The target was small ribosomal subunit protein uS7, an RNA-binding component of the ribosome. Its site lay mainly on a helical surface near the C-terminus, where nonpolar and charged side chains sit together beside neighbouring strands. All structures and effects on binding described here were predicted by computation, and none was measured.

Target sequence: MPRRRVIGQRKILPDPKFGSELLAKFVNILMVDGKKSTAESIVYSALETLAQRSGKSELEAFEVALENVRPTVEVKSRRVGGSTYQVPVEVRPVRRNALAMRWIVEAARKRGDKSMALRLANELSDAADNKGTAVKKREDVHRMAEANKAFAHYRW

Starting design, a 72-residue minibinder: DDEKAFKLQLKFVKLSEKIVYKYIRSGEEELNAKEEEIEKVIKAFKKAYGKDISKEDAKNYLKALFERYKNQ

Predicted complex (target, then binder):
């Protein structure tokens, strides 16, 4: 048998600067075309700016921003018989991190700032203040889930 | 795509909330939506989900949303 790891098992190496698995995941979400060192440089530059603005360490500042973007609920379409229903579901912790990071990166990319590092720093700063496009996305996702609780008794 | 669908579904929810909050702010005991409001909901639902919804189902959705929101 080959000496390969079991299918589906995945291990992510911590980031080289802070030793954080969480940051390593964030770098991977930001990364384009396999350019990991470019993504790392952008993340580290943004975190330095975020830390300076907040007076916290890089990891603490990142965690504050990330926490404000993490969703707890979302809506999933479920098929029962011939009908489709919109069902609010609790978001698992690993997915909460993934969604929050994705929303921050997507929001940063749409900003008008001159560099990606500055776009990311500004989005993270806004998120830390419970503002910005990523936080708004979380709020909209939660609004969808709440509205669909009122709909729980209907078959569409 | 999924982002387009989410935005249309969010618009449907926001329209429904706007209607519901009108009745909550006026102090109504129950929601009795106007025909115009029901038709707006039906149109928005079609755009959001690609399906028709009956007038009765649209009315019942708005009533359910009203009851949930007025008790918050």
């Amino acid at each position: 048998m080959p000496r390969r790891r079991v299918i589906g098992q995945r291990k992510i190496l911590p980031d080289p600067k802070f030793g954080s698995e969480l940051l390593a995941k964030f770098v991977n979400i930001l990364m384009v075309d396999g350019k990991k060192s470019t993504a790392e440089s952008i993340v580290y530059s943004a975190l330095e700016t975020l830390a300076q603005r907040s007076g916290k360490s890089e990891l603490e500042a990142f965690e504050v921003a990330l926490e404000n973007v993490r969703p707890t609920v979302e809506v999933k379409s479920r098929r029962v018989g011939g009908s489709t229903y919109q069902v609010p579901v609790e978001v698992r912790p690993v997915r909460r991190n993934a969604l929050a990071m994705r929303w921050i990166v997507e929001a940063a990319r749409k900003r008008g700032d001159k560099s990606m590092a500055l776009r990311l720093a500004n989005e993270l700063s806004d998120a830390a203040d419970n503002k910005g496009t990523a936080v708004k996305k979380r709020e909209d996702v939660h609004r969808m889930a709440e509205a669909n609780k009122a709909f729980a008794h209907y078959r569409w | 795509d999924d982002e387009k669908a989410f935005k249309l579904q969010l618009k449907f929810v926001k329209l429904s909330e706007k209607i519901v909050y009108k009745y909550i702010r006026s102090g109504e005991e129950e929601l009795n939506a106007k025909e115009e409001e029901i038709e707006k909901v039906i149109k928005a639902f079609k755009k959001a989900y690609g399906k028709d919804i009956s007038k009765e189902d649209a009315k019942n959705y708005l009533k359910a949303l009203f009851e949930r929101y007025k008790n918050q």

In the starting model, Phe6, Gln9, Leu10 and Val13 of the binder's first helix gathered around target Met144, and binder Glu17 formed a salt bridge with target Arg143. The third helix ran along the target from Glu146 to Tyr154, while binder Phe45, in the second helix, and Ile53, in the following loop, touched target Trp156. Each step was made on the best design so far, called the reference, and compared with it.

Step 1, N60A, left predicted affinity about the same, and the starting design remained the reference. Binder Asn60, in the third helix, had rested against target Tyr154, whereas alanine found no steady partner. Binder Leu65 also lost touch with target Ala150. These contacts apparently contributed little in this design.

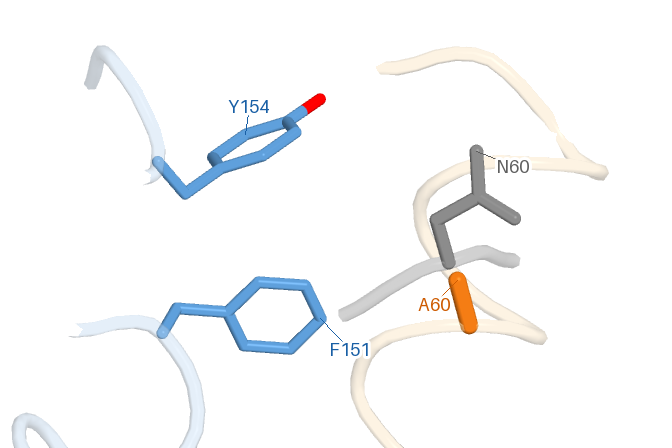
The N60A change near target Phe151 and Tyr154, with the old side chain in gray, the new one in orange and target residues in blue. Each close-up shows one of several predicted models, with close polar atoms joined by dashes; a bond that most other predictions lack is treated as absent in the text.

Step 2 introduced L10I, which ranked level with the reference and was not kept. In the first helix, isoleucine preserved the leucine's contacts with target Asp140 and Met144 and also reached Arg143. Binder Lys14 gained a salt bridge to target Asp140, while binder Val13 and Leu65 parted from target Met144 and Ala150, respectively. The position seemed to tolerate different branching in an aliphatic side chain of the same size.

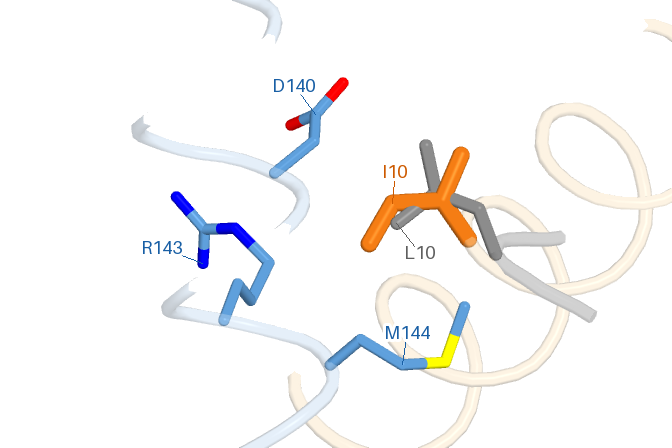
The L10I change with target Asp140, Arg143 and Met144.

In step 3, Y61F gave higher predicted affinity and became the reference. This third-helix ring stayed against target Phe151 and, without its hydroxyl, also met target Trp156. Elsewhere, binder Lys14 no longer held its positive charge close to that of target Arg143. A plausible reading is that a wholly nonpolar ring suited this aromatic patch, since a hydroxyl is costly to shield from water unless it finds a hydrogen-bond partner.

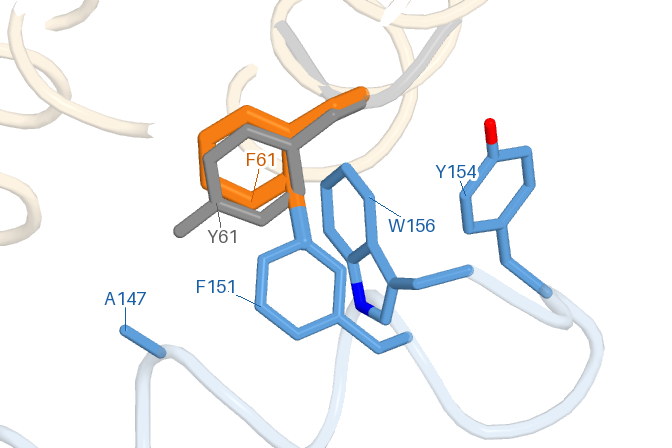
The Y61F change with target Ala147, Phe151, Tyr154 and Trp156.

Step 4, L10K, made the design far less likely to bind, by the model, and was discarded. Binder Leu10 had lain against target Asp140 and Met144, but the lysine variant could not be placed reliably, so its contacts could not be read. Although lysine can pair with aspartate, the outcome suggested that nonpolar cover for Met144 mattered more at this position.

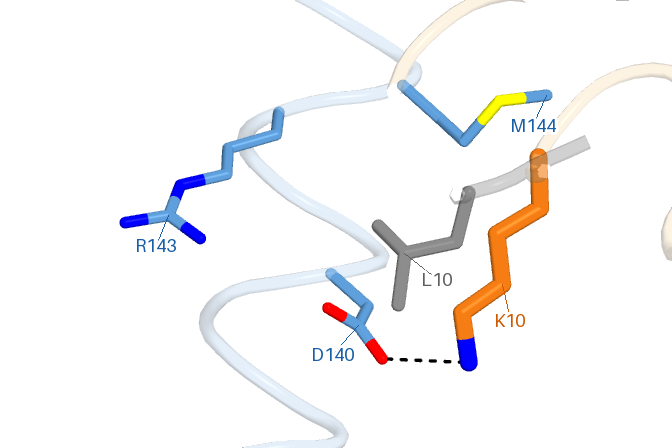
The L10K change with target Asp140, Arg143 and Met144.

With I53L, in step 5, the ranking was essentially unchanged and the reference stood. Leucine leaned on target Trp156 from the loop after the binder's second helix, as isoleucine had done. Either isomer appeared to offer the indole ring an adequate hydrophobic surface.

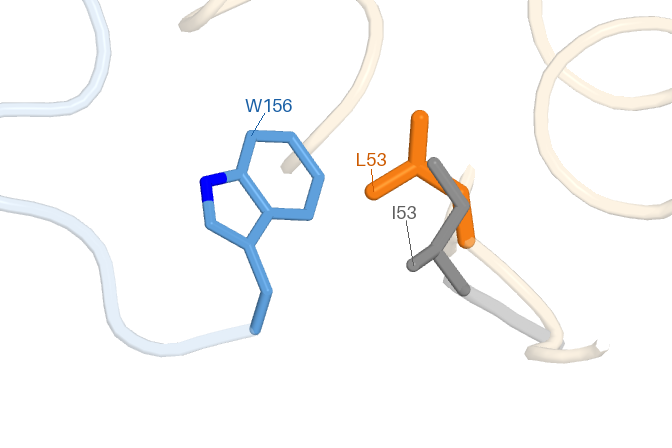
The I53L change beside target Trp156.

Step 6, Y49Q/Q72R, was predicted to bind worse and was dropped. Binder Tyr49, in the second helix, had rested on target Gln86, whereas glutamine only grazed Thr84 and Gln86. At the binder's C-terminus, the hydrogen bond from Gln72 to target Glu146 gave way to a marginal contact, despite arginine's complementary charge. Binder Val13 also lost target Met144, and binder Lys14 again approached the like charge of target Arg143. Both changes loosened a contact, so neither could be blamed alone.

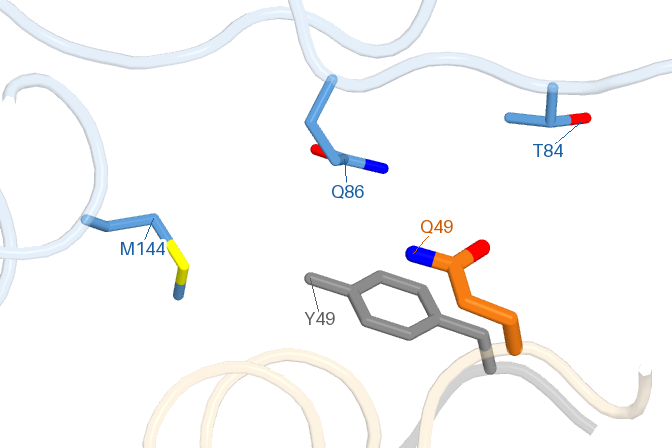
The Y49Q change with target Thr84, Gln86 and Met144.

Step 7 introduced E30I/K47E, which ranked higher and was carried forward with Y61F. Neither binder position, 30 in a loop or 47 in the second helix, touched the target steadily before or after. The interface nevertheless shifted along the target's strands: binder Gln9 gained hydrogen bonds to Gln86 and the backbone of Thr84, and binder Phe6 reached Val75. Phe6 left target Lys137, and binder Tyr49 left target Gln86. An indirect effect on the binder's fold or seating was possible, but the contacts did not show how it arose or which change was responsible.

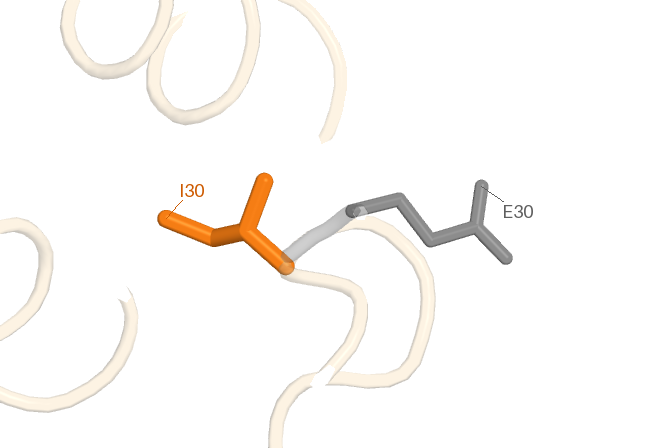
The E30I change, with no target residue near enough to be drawn.

In step 8, V13S/Y49F made no appreciable difference to predicted affinity and was not retained. In the first helix, serine kept the valine's contacts with target Arg143 and Met144 but not Ala147. Binder Phe49 preserved the tyrosine's backbone hydrogen bond to target Ser83 and its contact with Tyr85, and added Phe151. Binder Phe61 gained target Ala147 and Ala150, binder Phe6 traded target Val75 and Val141 for Gln86, and binder Gln9 lost target Met144. Gains and losses may have cancelled, although the two changes were not tested separately.

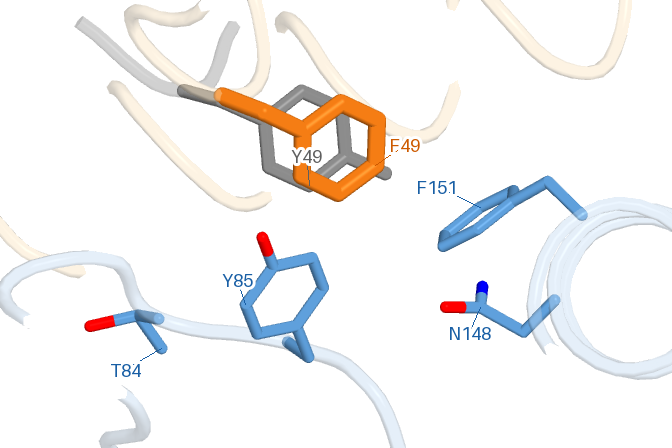
The Y49F change with target Thr84, Tyr85, Asn148 and Phe151.

Step 9, D57I, ranked about the same and left the reference in place. Neither aspartate nor isoleucine at this third-helix position made lasting contact with the target, which may explain the indifference to losing a charge. Elsewhere, binder Phe61 gained target Tyr154, while binder Phe45 and Tyr69 lost target Phe151 and Glu146, respectively.

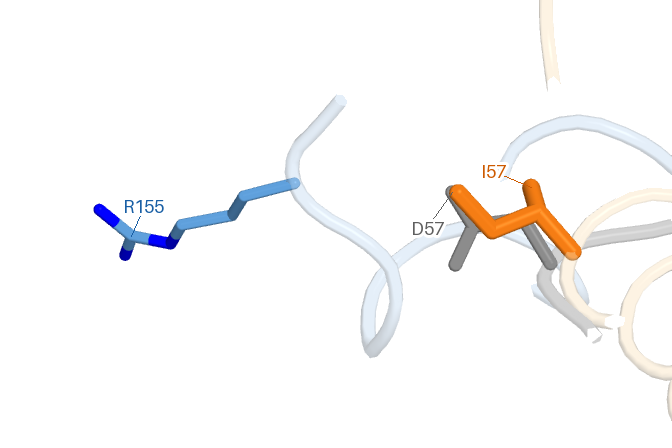
The D57I change with target Arg155.

For Q72S, in step 10, predicted binding was comparable to that of the reference, and the change was set aside. The shorter serine gave up the glutamine's hydrogen bond to target Glu146 and formed no steady replacement. A hydrogen bond from the very end of a chain, where mobility is usually high and water competes, was probably worth little.

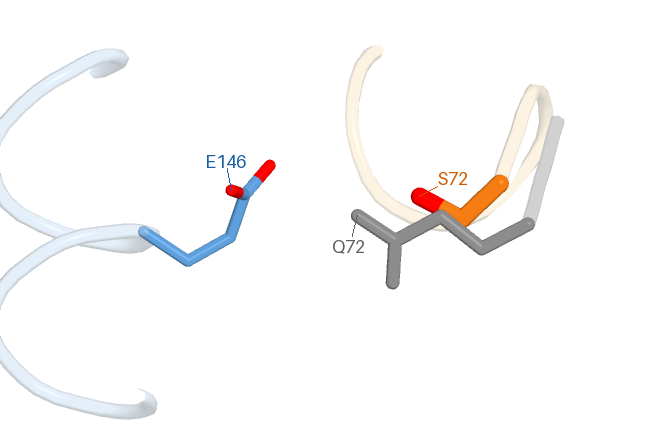
The Q72S change with target Glu146.

Step 11 introduced K51I/F61Y, which ranked far lower and was rejected. Binder Lys51, in a loop, had hydrogen-bonded to target Tyr85, whereas isoleucine lay against target Trp156. The restored binder Tyr61 kept target Phe151 and added Tyr154. In the first helix, Phe6 lost target Val75, Gln9 its bond to the target Thr84 backbone, and Leu10 its contact with target Met144. The direction agreed with the preference for phenylalanine in step 3, but the penalty could not be divided between the returning hydroxyl and the loss of lysine.

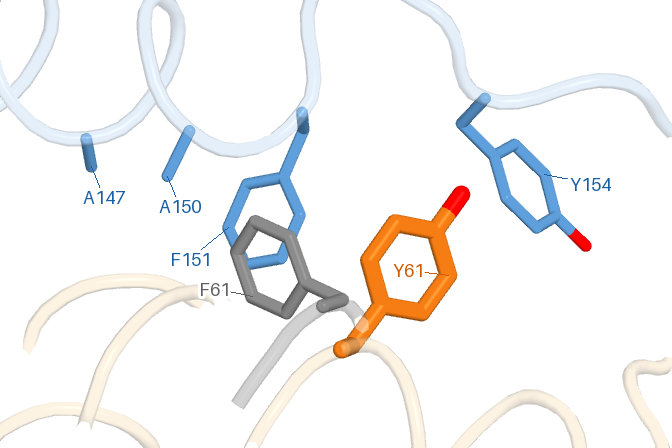
The F61Y change with target Ala147, Ala150, Phe151 and Tyr154.

In step 12, F6Y was about as likely to bind as the reference, by the model, and was not adopted. The first-helix ring still touched target Val75 and Met144 but no longer Val141, and binder Gln9 slipped off Met144. An added hydroxyl thus seemed more acceptable here than at binder position 61, perhaps because it could remain exposed to water.

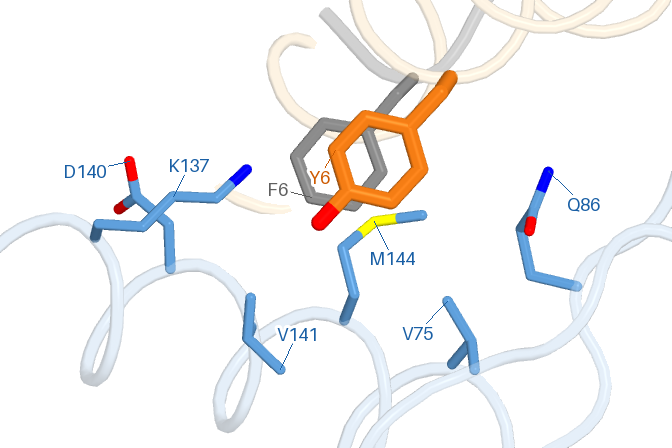
The F6Y change with target Val75, Gln86, Lys137, Asp140, Val141 and Met144.

Step 13, R68Q, gave much lower predicted affinity, so arginine was retained. Binder Arg68, in the third helix, had formed a salt bridge with target Glu146 and stretched across Lys149 and Ala150, despite the lysine's like charge. Glutamine instead hydrogen-bonded to Glu146 and to the backbone at Glu146 and Ala150. In this reference the new polar arrangement appeared a poor substitute, although the contacts alone did not establish why the penalty was so large.

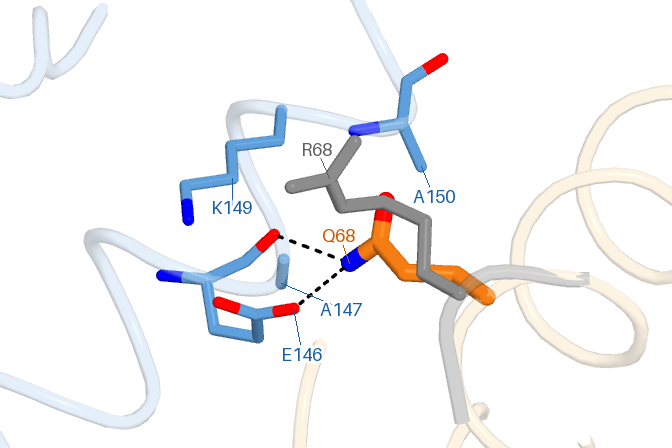
The R68Q change with target Glu146, Ala147, Lys149 and Ala150.

With V13A, in step 14, the design was predicted to bind better and became the reference. Binder Val13 had touched target Arg143, Met144 and Ala147, whereas alanine touched only Arg143. Binder Phe61 gained target Ala147 and Ala150, binder Leu65 left Ala147, and binder Phe6 moved from target Val75 and Val141 to Gln86. A smaller side chain may have let the Phe61 ring settle against the target helix. Similar shifts had accompanied serine in step 8 without benefit, possibly because serine is polar and less favorable in a helix, or because Y49F came with it.

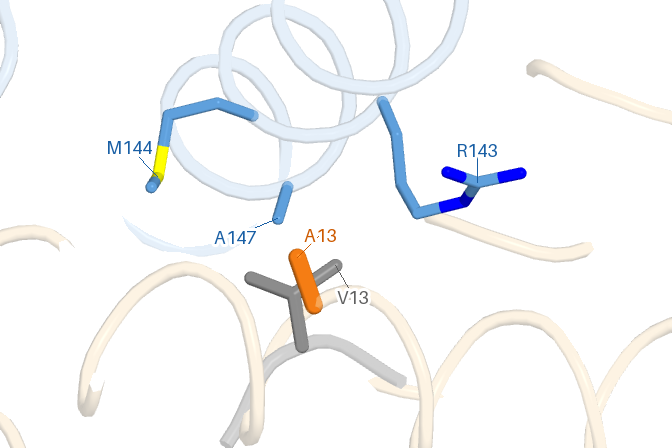
The V13A change with target Arg143, Met144 and Ala147.

Step 15 introduced R68N, which ranked on a par with the reference and was not kept. Asparagine lost the salt bridge and only brushed target Glu146, Lys149 and Ala150. Binder Lys51 came to lie against target Trp156 and hydrogen-bond to its backbone, while binder Lys14 lost contact with target Arg143. The salt bridge was therefore not indispensable in the model. The contrast with R68Q may have reflected compensation by Lys51 or a reference that now carried V13A, but it remained unresolved.

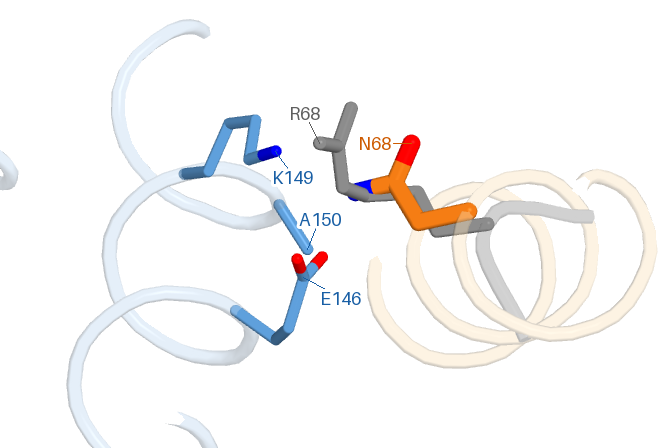
The R68N change with target Glu146, Lys149 and Ala150.

In step 16, L10F lowered predicted affinity and was discarded. Phenylalanine kept the leucine's contact with target Asp140 but lost Met144, and binder Lys14 lost its salt bridge to Asp140. Taken with the tolerated isoleucine and the strongly disfavored lysine, this suggested that binder position 10 needed a moderately sized aliphatic side chain, and that hydrophobicity alone was insufficient.

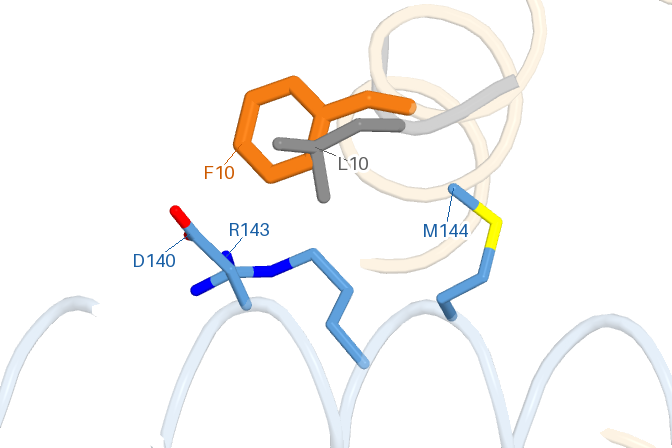
The L10F change with target Asp140, Arg143 and Met144.

Step 17, K14E, left the ranking much as it was, and the reference was retained. Binder Lys14, in the first helix, had formed a salt bridge with target Asp140 while lying along Arg143. Glutamate stayed against Arg143 and paired with it instead, but sat near the like charge of Asp140. With opposite target charges side by side, the reversal probably exchanged one attraction for a similar one.

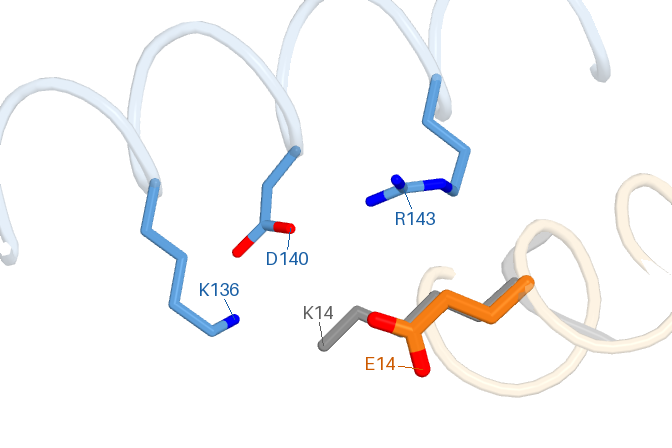
The K14E change with target Lys136, Asp140 and Arg143.

The best design overall was that of step 14, carrying V13A/E30I/K47E/Y61F. It ranked far higher than the starting design, and its interface was predicted with confidence.

Final sequence: DDEKAFKLQLKFAKLSEKIVYKYIRSGEEILNAKEEEIEKVIKAFKEAYGKDISKEDAKNFLKALFERYKNQ

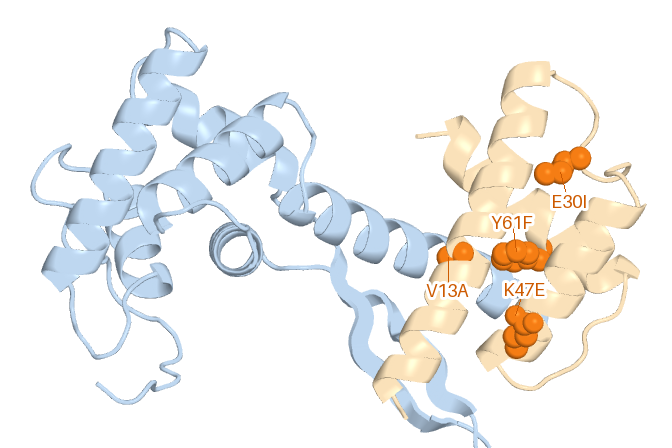
The whole final complex, with the target in pale blue, the binder in pale orange and side chains that differ from the start as orange spheres.

Taken together, the predictions favored a binder that covered the target's nonpolar stretch of Met144, Ala147, Ala150 and Phe151 with closely fitting side chains. The clearest preferences were leucine or isoleucine at binder position 10, alanine over valine at 13, and phenylalanine over tyrosine at 61, while either ring served at 6. In the favored model, binder Gln9, Tyr49 and Lys51 also hydrogen-bonded to the target strand from Ser83 to Gln86, and binder Glu17 paired with target Arg143, although none of these was varied alone. Arginine at binder position 68, facing target Glu146, remained a well-supported choice, with asparagine tolerated in the final background. Away from the interface, E30I/K47E was favored as a pair, and binder positions 14, 53, 57, 60 and 72 accepted the single changes tried. The predictions argued against lysine or phenylalanine at position 10, glutamine at 68, and the pairs Y49Q/Q72R and K51I/F61Y.